# Minibinder design review: acylphosphatase

The target is acylphosphatase.

Target sequence: MSATKSVSVDFEIFGKVQGVFFRKYTQKRALNLGLGGFVMNTSKGTVVGRIEGEQKKVKDMKQWLEKTGSPKSRIDRAVFSEEKPMTQASASGNKEQKVALSKR

Starting binder: DNESEEERERRRRFYWAFYQYLEMEGDPINNDELYRLNQYARRGDLDRFDRELRRLLRRPAFRRVFEEFLRLIQ

Co-folded model of the target and the binder:
């Protein structure tokens, strides 16, 4: 059927990643790549979330989270779950091209 | 008693929510200021958070953002 894969991956980013607009830049990049998901701060000082979408774009997003981040961030470690396949219903979310801010 | 543990926890949650709102809003606050608020919130240093907040509220642009946040959380 389709050759294009959509995947979902969870992440946690360690370092100087709060207080540096990390969530704002993450949302911006994910929107530019056409990815969905969420991003949130933890009380222990990390940033966690999920990125969902085309596998090639998810791979791009993972590299950005691991190597770049926001301008004032320092990324000490990035942890990713295994990528899992997605159905189109799961990938749509309501806004396919947004990384939503979770109340979690 | 003036501040019970329950009231302190509500204040902590309020500051954490406001900090997160600021982080997404961006510019009335610079990186150093945002980072300090993060550290105070994560460490539960509510008195330093409050002192910094009062200092920042002297800026009209910051006060406008704070007032908008208050309207959003009702």
């Amino acid at each position: 059927m389709s050759a294009t894969k959509s995947v979902s991956v969870d992440f946690e980013i360690f370092g100087k990643v709060q207080g540096v607009f990390f969530r704002k830049y993450t949302q911006k990049r994910a929107l530019n790549l056409g990815l969905g998901g969420f991003v949130m701060n933890t009380s222990k000082g990390t940033v966690v979330g999920r990125i969902e979408g085309e596998q090639k774009k998810v791979k791009d997003m993972k590299q950005w989270l691991e190597k770049t981040g926001s301008p004032k961030s320092r990324i000490d470690r990035a942890v990713f779950s295994e990528e899992k396949p997605m159905t189109q219903a799961s990938a749509s979310g309501n806004k396919e091209q947004k990384v939503a801010l979770s109340k979690r | 008693d003036n501040e019970s543990e329950e009231e302190r926890e509500r204040r902590r949650r309020f500051y954490w929510a406001f900090y997160q709102y600021l982080e997404m809003e961006g510019d009335p606050i610079n990186n150093d200021e945002l980072y300090r608020l993060n550290q105070y919130a994560r460490r539960g240093d509510l008195d330093r958070f409050d002192r910094e907040l009062r200092r920042l509220l002297r800026r009209p642009a910051f006060r406008r953002v704070f007032e908008e946040f208050l309207r959003l959380i009702q």

Every structure and every effect on binding described here is predicted by computation, not measured.

## Binder helices 1 and 2

The first variant combines W16R and Q20D, and its predicted affinity is far lower than the starting binder's. Originally, binder Trp16 rests against target Asn41, and the backbone of binder Gln20 hydrogen-bonds to target Arg23. The variant has no reliable bound model, so the cost of these new charges cannot be assigned to either position.

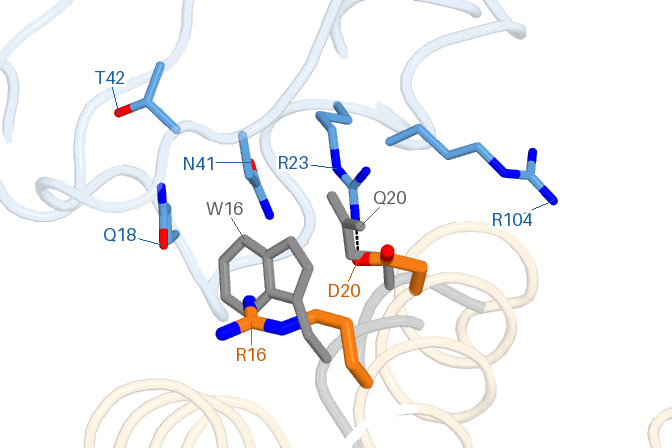
W16R and Q20D near target Arg23 and Asn41, with old side chains in gray, new ones in orange and target residues in blue. Only one of the repeated predictions is pictured each time, with dashes for its possible hydrogen bonds; some don't hold up in repeat predictions, and the text doesn't count them.

N38Y is predicted to strengthen binding greatly. Binder Asn38, on helix 2, touches and hydrogen-bonds to target Gln18. Tyrosine does both and also reaches target Gly19, whose lack of a side chain plausibly leaves room for a flat ring. Elsewhere, binder Gln20 gains a hydrogen bond to target Asn41, and binder Glu23 bonds to the backbone of target Val20 and Phe21, while binder Trp16 and Arg42 lose their original contacts. This variant becomes the parent sequence.

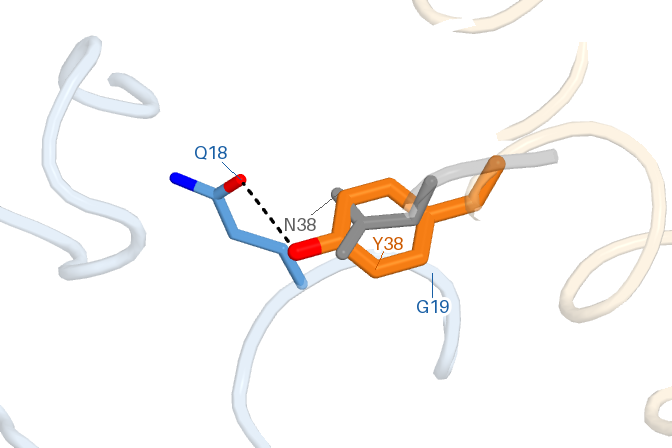
N38Y beside target Gln18 and Gly19.

With Q20M and E23A, the binder scores far below the parent sequence. Binder Glu23 forms a salt bridge with target Arg23, lies against Phe21, and hydrogen-bonds to Asn41 and the backbone from Gly19 to Phe21. Alanine cannot supply those polar bonds, and methionine is a poor substitute for the amide of binder Gln20 beside target Asn41. Either loss could explain why no dependable complex emerges.

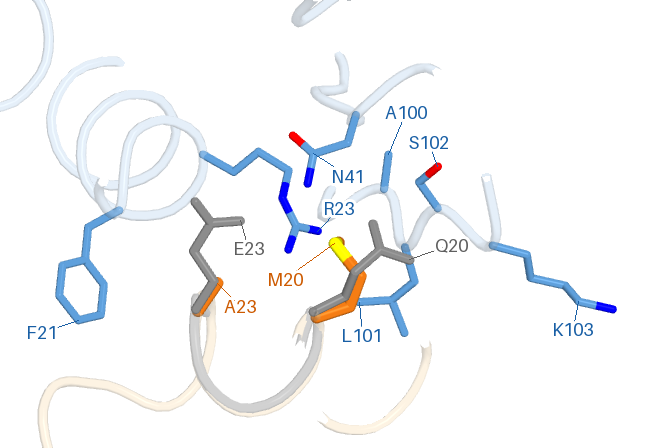
E23A and Q20M laid onto the parent's pose, near target Phe21, Arg23 and Asn41.

## Around target Gly19 and Phe21

L34F is expected to be a much weaker binder than the parent sequence. Binder Leu34, on helix 2, sits against target Gly19 and Phe21. Phenylalanine keeps the hydrophobic character, but the binder's placement becomes uncertain. The rigid ring may be hard to accommodate in this sequence context.

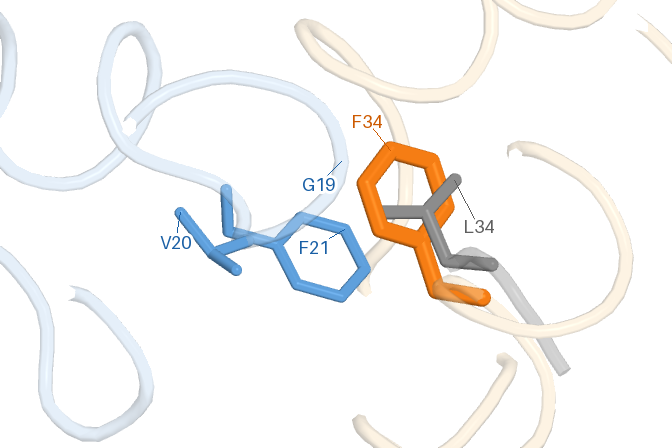
L34F beside target Gly19, Val20 and Phe21.

For L34W, predicted affinity is also far lower. Tryptophan brings still more bulk to the spot where leucine meets target Gly19 and Phe21, and no trustworthy docking results. Crowding is a reasonable guess, and binder Leu34 stays in the parent sequence.

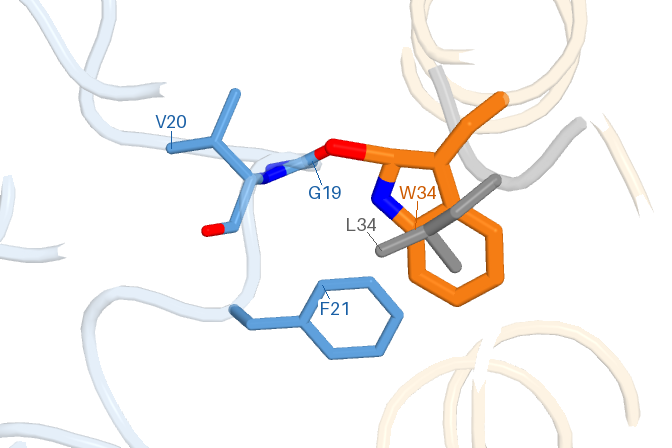
L34W beside target Gly19, Val20 and Phe21.

E23D is predicted to weaken binding sharply. Aspartate keeps the charge of binder Glu23 but is one methylene shorter, and the complex is no longer modelled with confidence. The likely lesson is that the carboxylate needs glutamate's reach to engage target Arg23, Asn41 and the nearby backbone together.

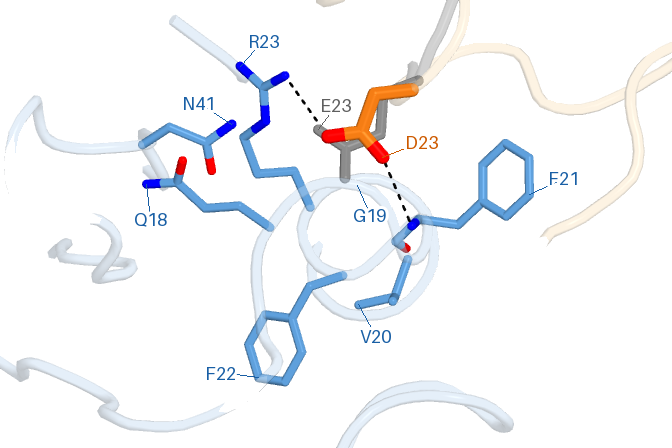
E23D among target Gly19, Val20, Phe21, Arg23 and Asn41.

## The binder loop and its flanking helices

The variant carrying I29V and E68R scores above the parent sequence. Binder position 29, in the loop between helices 1 and 2, only grazes target Phe21 as either isoleucine or valine. Position 68, on helix 4, makes no lasting target contact with either charge. The contacts do not explain the gain, and neither change can be credited alone. Both enter the parent sequence.

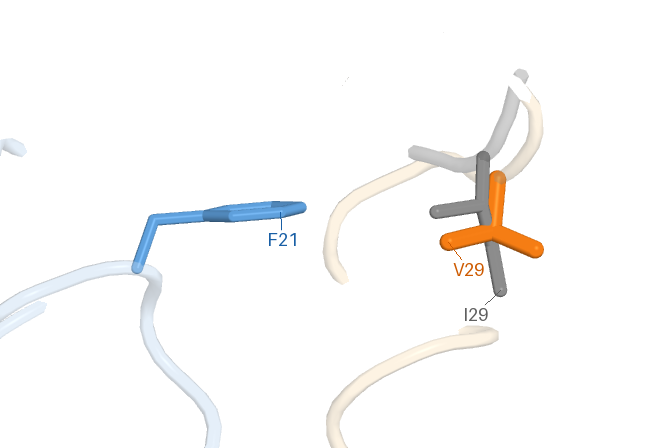
I29V near target Phe21.

Q20N with Y38E gives a far lower predicted affinity. Binder Asn20 preserves the hydrogen bonds to target Arg23 and Asn41 and also leans on Arg23. Binder Glu38 still touches target Gln18 and Gly19, but lacks tyrosine's ring and its hydrogen bond to Gln18. Binder Glu23 and Tyr35 also lose their contacts with target Val20. The pattern points toward position 38, though the changes are not tested separately.

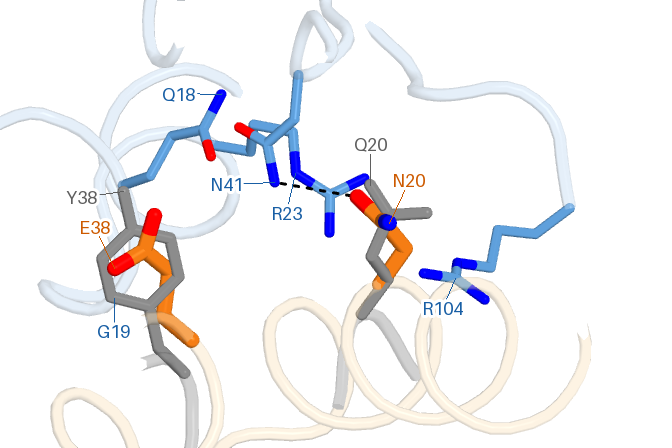
Q20N and Y38E with target Gln18, Gly19, Arg23 and Asn41.

Together, Y21F and E25V are predicted to weaken binding severely. Both lie on helix 1 at the margin of the interface, where binder Tyr21 brushes target Lys103 and binder Glu25 brushes target Lys24. The variant removes a hydroxyl and a negative charge near these lysines and yields no credible bound structure. Such light contacts do not account for so large an effect.

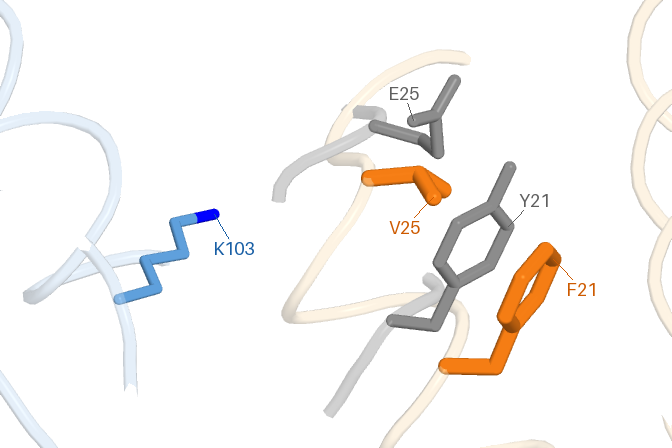
E25V and Y21F, with target Lys103.

Pairing P28G with L34F produces a higher predicted affinity. Binder loop position 28 has no persistent target contact before or after, and binder Phe34 covers target Gly19 and Phe21 as leucine does. Binder Glu23 trades its backbone hydrogen bonds at target Gly19 to Phe21 for bonds at Phe22 and Arg23, and now also rests against Arg23.

L34F alone scores far below an earlier parent sequence, so context evidently matters. Replacing rigid proline with glycine may let the helices settle around the ring, but I29V and E68R are now present too and could contribute. P28G and L34F are both carried forward.

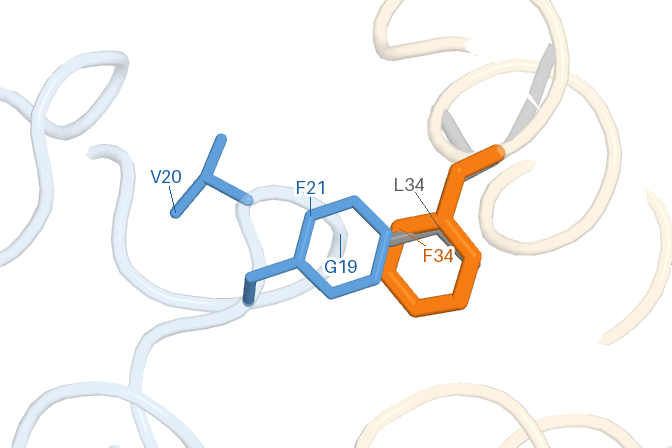
L34F with target Gly19, Val20 and Phe21.

The combination of E23M and V29I is expected to be a far weaker binder. Methionine has roughly glutamate's length, but cannot form its salt bridge to target Arg23 or match its hydrogen bonds, and no reliable complex is found. Binder Val29 only skims target Phe21, and earlier parent sequences dock with isoleucine there, which makes E23M the likelier cause.

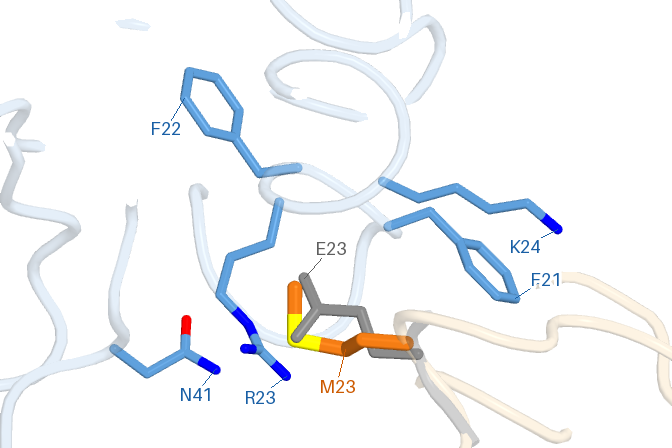
E23M laid onto the parent's pose, near target Phe21, Phe22, Arg23 and Asn41.

G26E scores far below the parent sequence. Binder Gly26, in the loop, hardly meets target Lys24. Glutamate forms a salt bridge with that lysine, hydrogen-bonds to target Tyr25, and lies against both and Phe21. These added contacts do not explain the decline. The loop may need a backbone shape that glycine adopts easily, or partly burying the new charge may cost more than its bonds return.

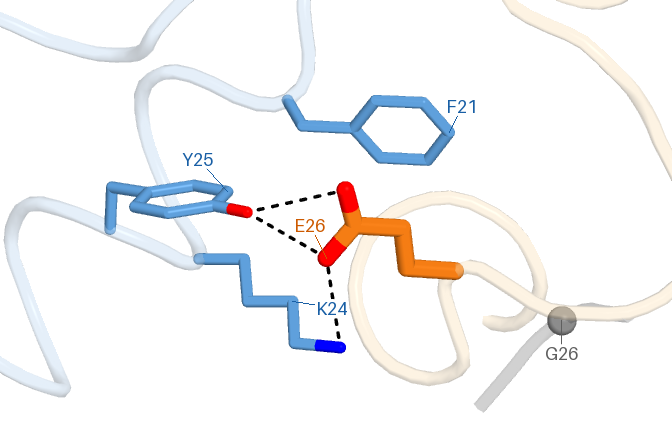
G26E with target Phe21, Lys24 and Tyr25, with the old binder laid onto the new pose.

## The helix faces from target Lys16 to Gln27

Predicted affinity is much lower with M24L and Y38N. Binder Met24 lies along target Arg23, Lys24 and Gln27, where a flexible, unbranched chain may fit better than leucine. Y38N undoes the earlier large gain, removing the ring from target Gln18 and Gly19. With no dependable bound model and two changes at once, leucine's own effect stays unknown.

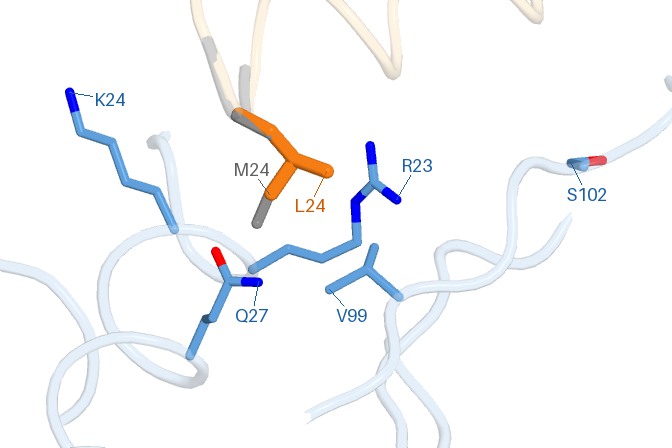
M24L near target Arg23, Lys24 and Gln27.

Y35L plus Y38L is predicted to weaken binding greatly. Binder Tyr35 covers target Lys16, Gly19 and Val20, while binder Tyr38 covers Gln18 and Gly19 and hydrogen-bonds to Gln18. The leucine variant cannot be placed convincingly on the target. This suggests that the loop prefers a broad ring or a polar tip at one or both positions over hydrophobicity alone.

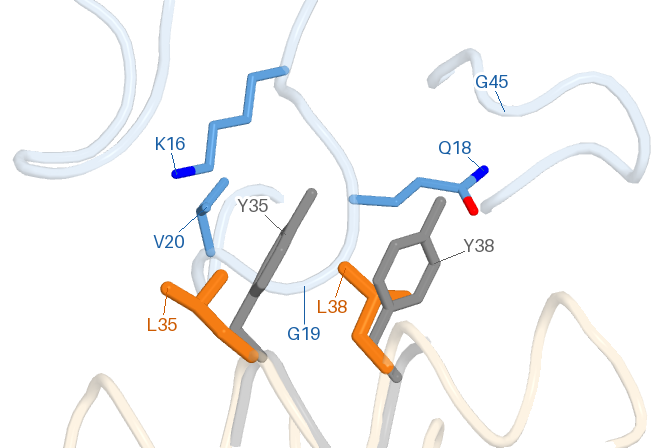
Y35L and Y38L laid onto the parent's pose, beside target Lys16, Gln18, Gly19 and Val20.

E23N is expected to be a much weaker binder. Asparagine can still hydrogen-bond, but it is shorter than binder Glu23 and has no charge to pair with target Arg23. The binding arrangement becomes uncertain, consistent with a site that needs both reach and a carboxylate.

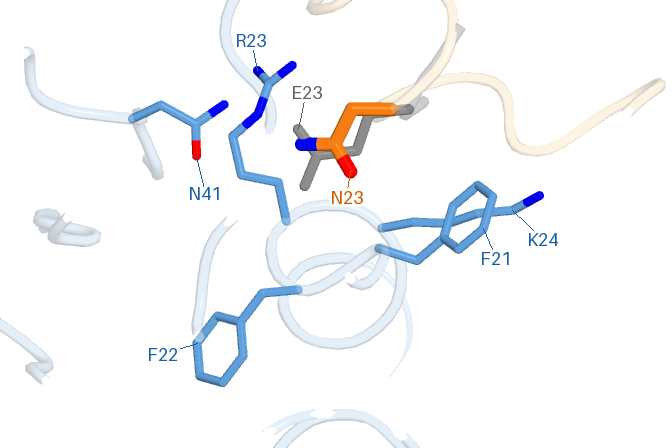
E23N laid onto the parent's pose, near target Phe22, Arg23 and Asn41.

The variant with Y19I and N31D scores far below the parent sequence. Binder Tyr19 sits on target Gly19 and hydrogen-bonds to its backbone, whereas isoleucine makes no sustained contact. Binder Asp31 keeps asparagine's contact with target Lys72 and adds a hydrogen bond to target Tyr25, and binder Asp32 gains a salt bridge to Lys72. However, binder Gln20 loses its bonds to target Arg23 and Asn41, and binder Glu23 its bond to the Phe22 backbone. The peripheral gains apparently fail to offset a loosened helix 1, though neither change is isolated.

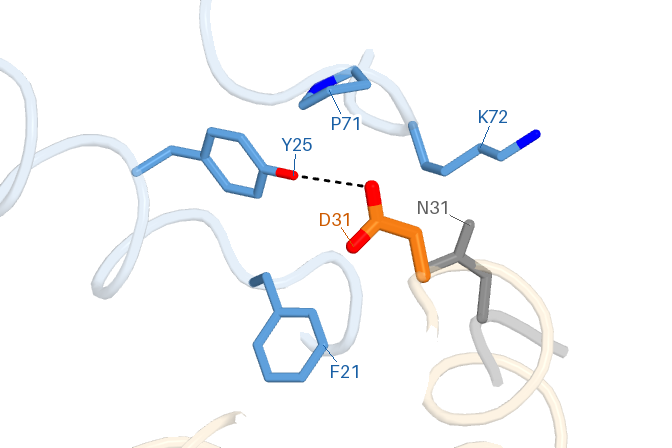
N31D with target Phe21, Tyr25, Pro71 and Lys72.

When E23D is combined with Y35L, predicted affinity is far lower. The variant shortens the carboxylate facing target Arg23 and Asn41 and takes the ring away from target Lys16, Gly19 and Val20. No reliable complex results. E23D is already very costly alone in an earlier parent sequence, so this says little about Y35L.

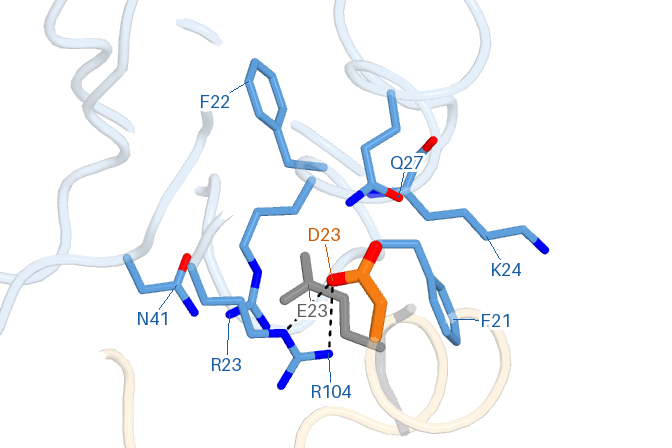
E23D near target Phe22, Arg23 and Asn41.

## What the target wants

The best design is the variant that introduces P28G and L34F, and it also carries N38Y, I29V and E68R. Its predicted affinity is far higher than the starting binder's, and its interface is modelled with confidence.

Final binder: DNESEEERERRRRFYWAFYQYLEMEGDGVNNDEFYRLYQYARRGDLDRFDRELRRLLRRPAFRRVFERFLRLIQ

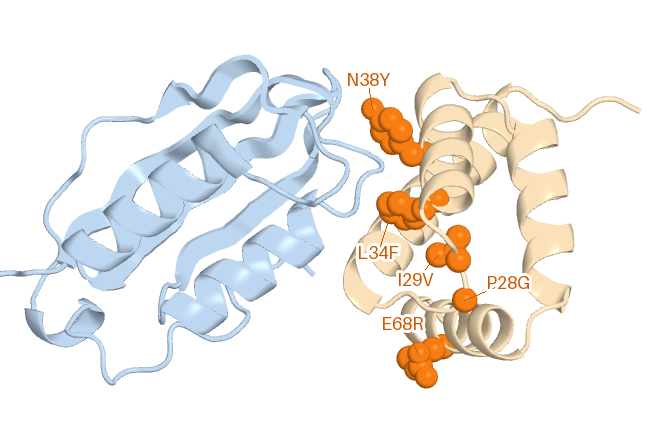
The final complex, with the target in pale blue, the binder in pale orange and side chains that differ from the start as orange spheres.

The predictions favor glutamate at binder position 23, pairing with target Arg23 and hydrogen-bonding to Asn41 and the adjacent backbone. Aspartate and asparagine each fare poorly on their own, as do the paired variants containing alanine or methionine. Nearby, the favored design keeps the amide of binder Gln20 at target Asn41 and the flexible Met24 along target Arg23, Lys24 and Gln27.

Around the target loop from Lys16 to Phe21, the predictions favor aromatic side chains. Tyrosine at binder position 38 has the clearest support, combining ring contact with a hydrogen bond to target Gln18. Binder Tyr19 and Tyr35 also cover target Gly19, although they are only replaced in paired changes. Position 34 suits a hydrophobic residue against target Gly19 and Phe21: leucine with the original binder loop, or phenylalanine in the presence of Gly28, Val29 and Arg68. At the edges, binder Asn31 meets target Lys72, and binder Arg42 bonds to the backbone of target Ser43.

The predictions argue against shortening or neutralizing binder Glu23, giving up the interface tyrosines, and enlarging position 34 without regard to the rest of the binder. They also favor keeping binder Gly26, and give no support to adding acidic residues at the rim merely to gain contacts.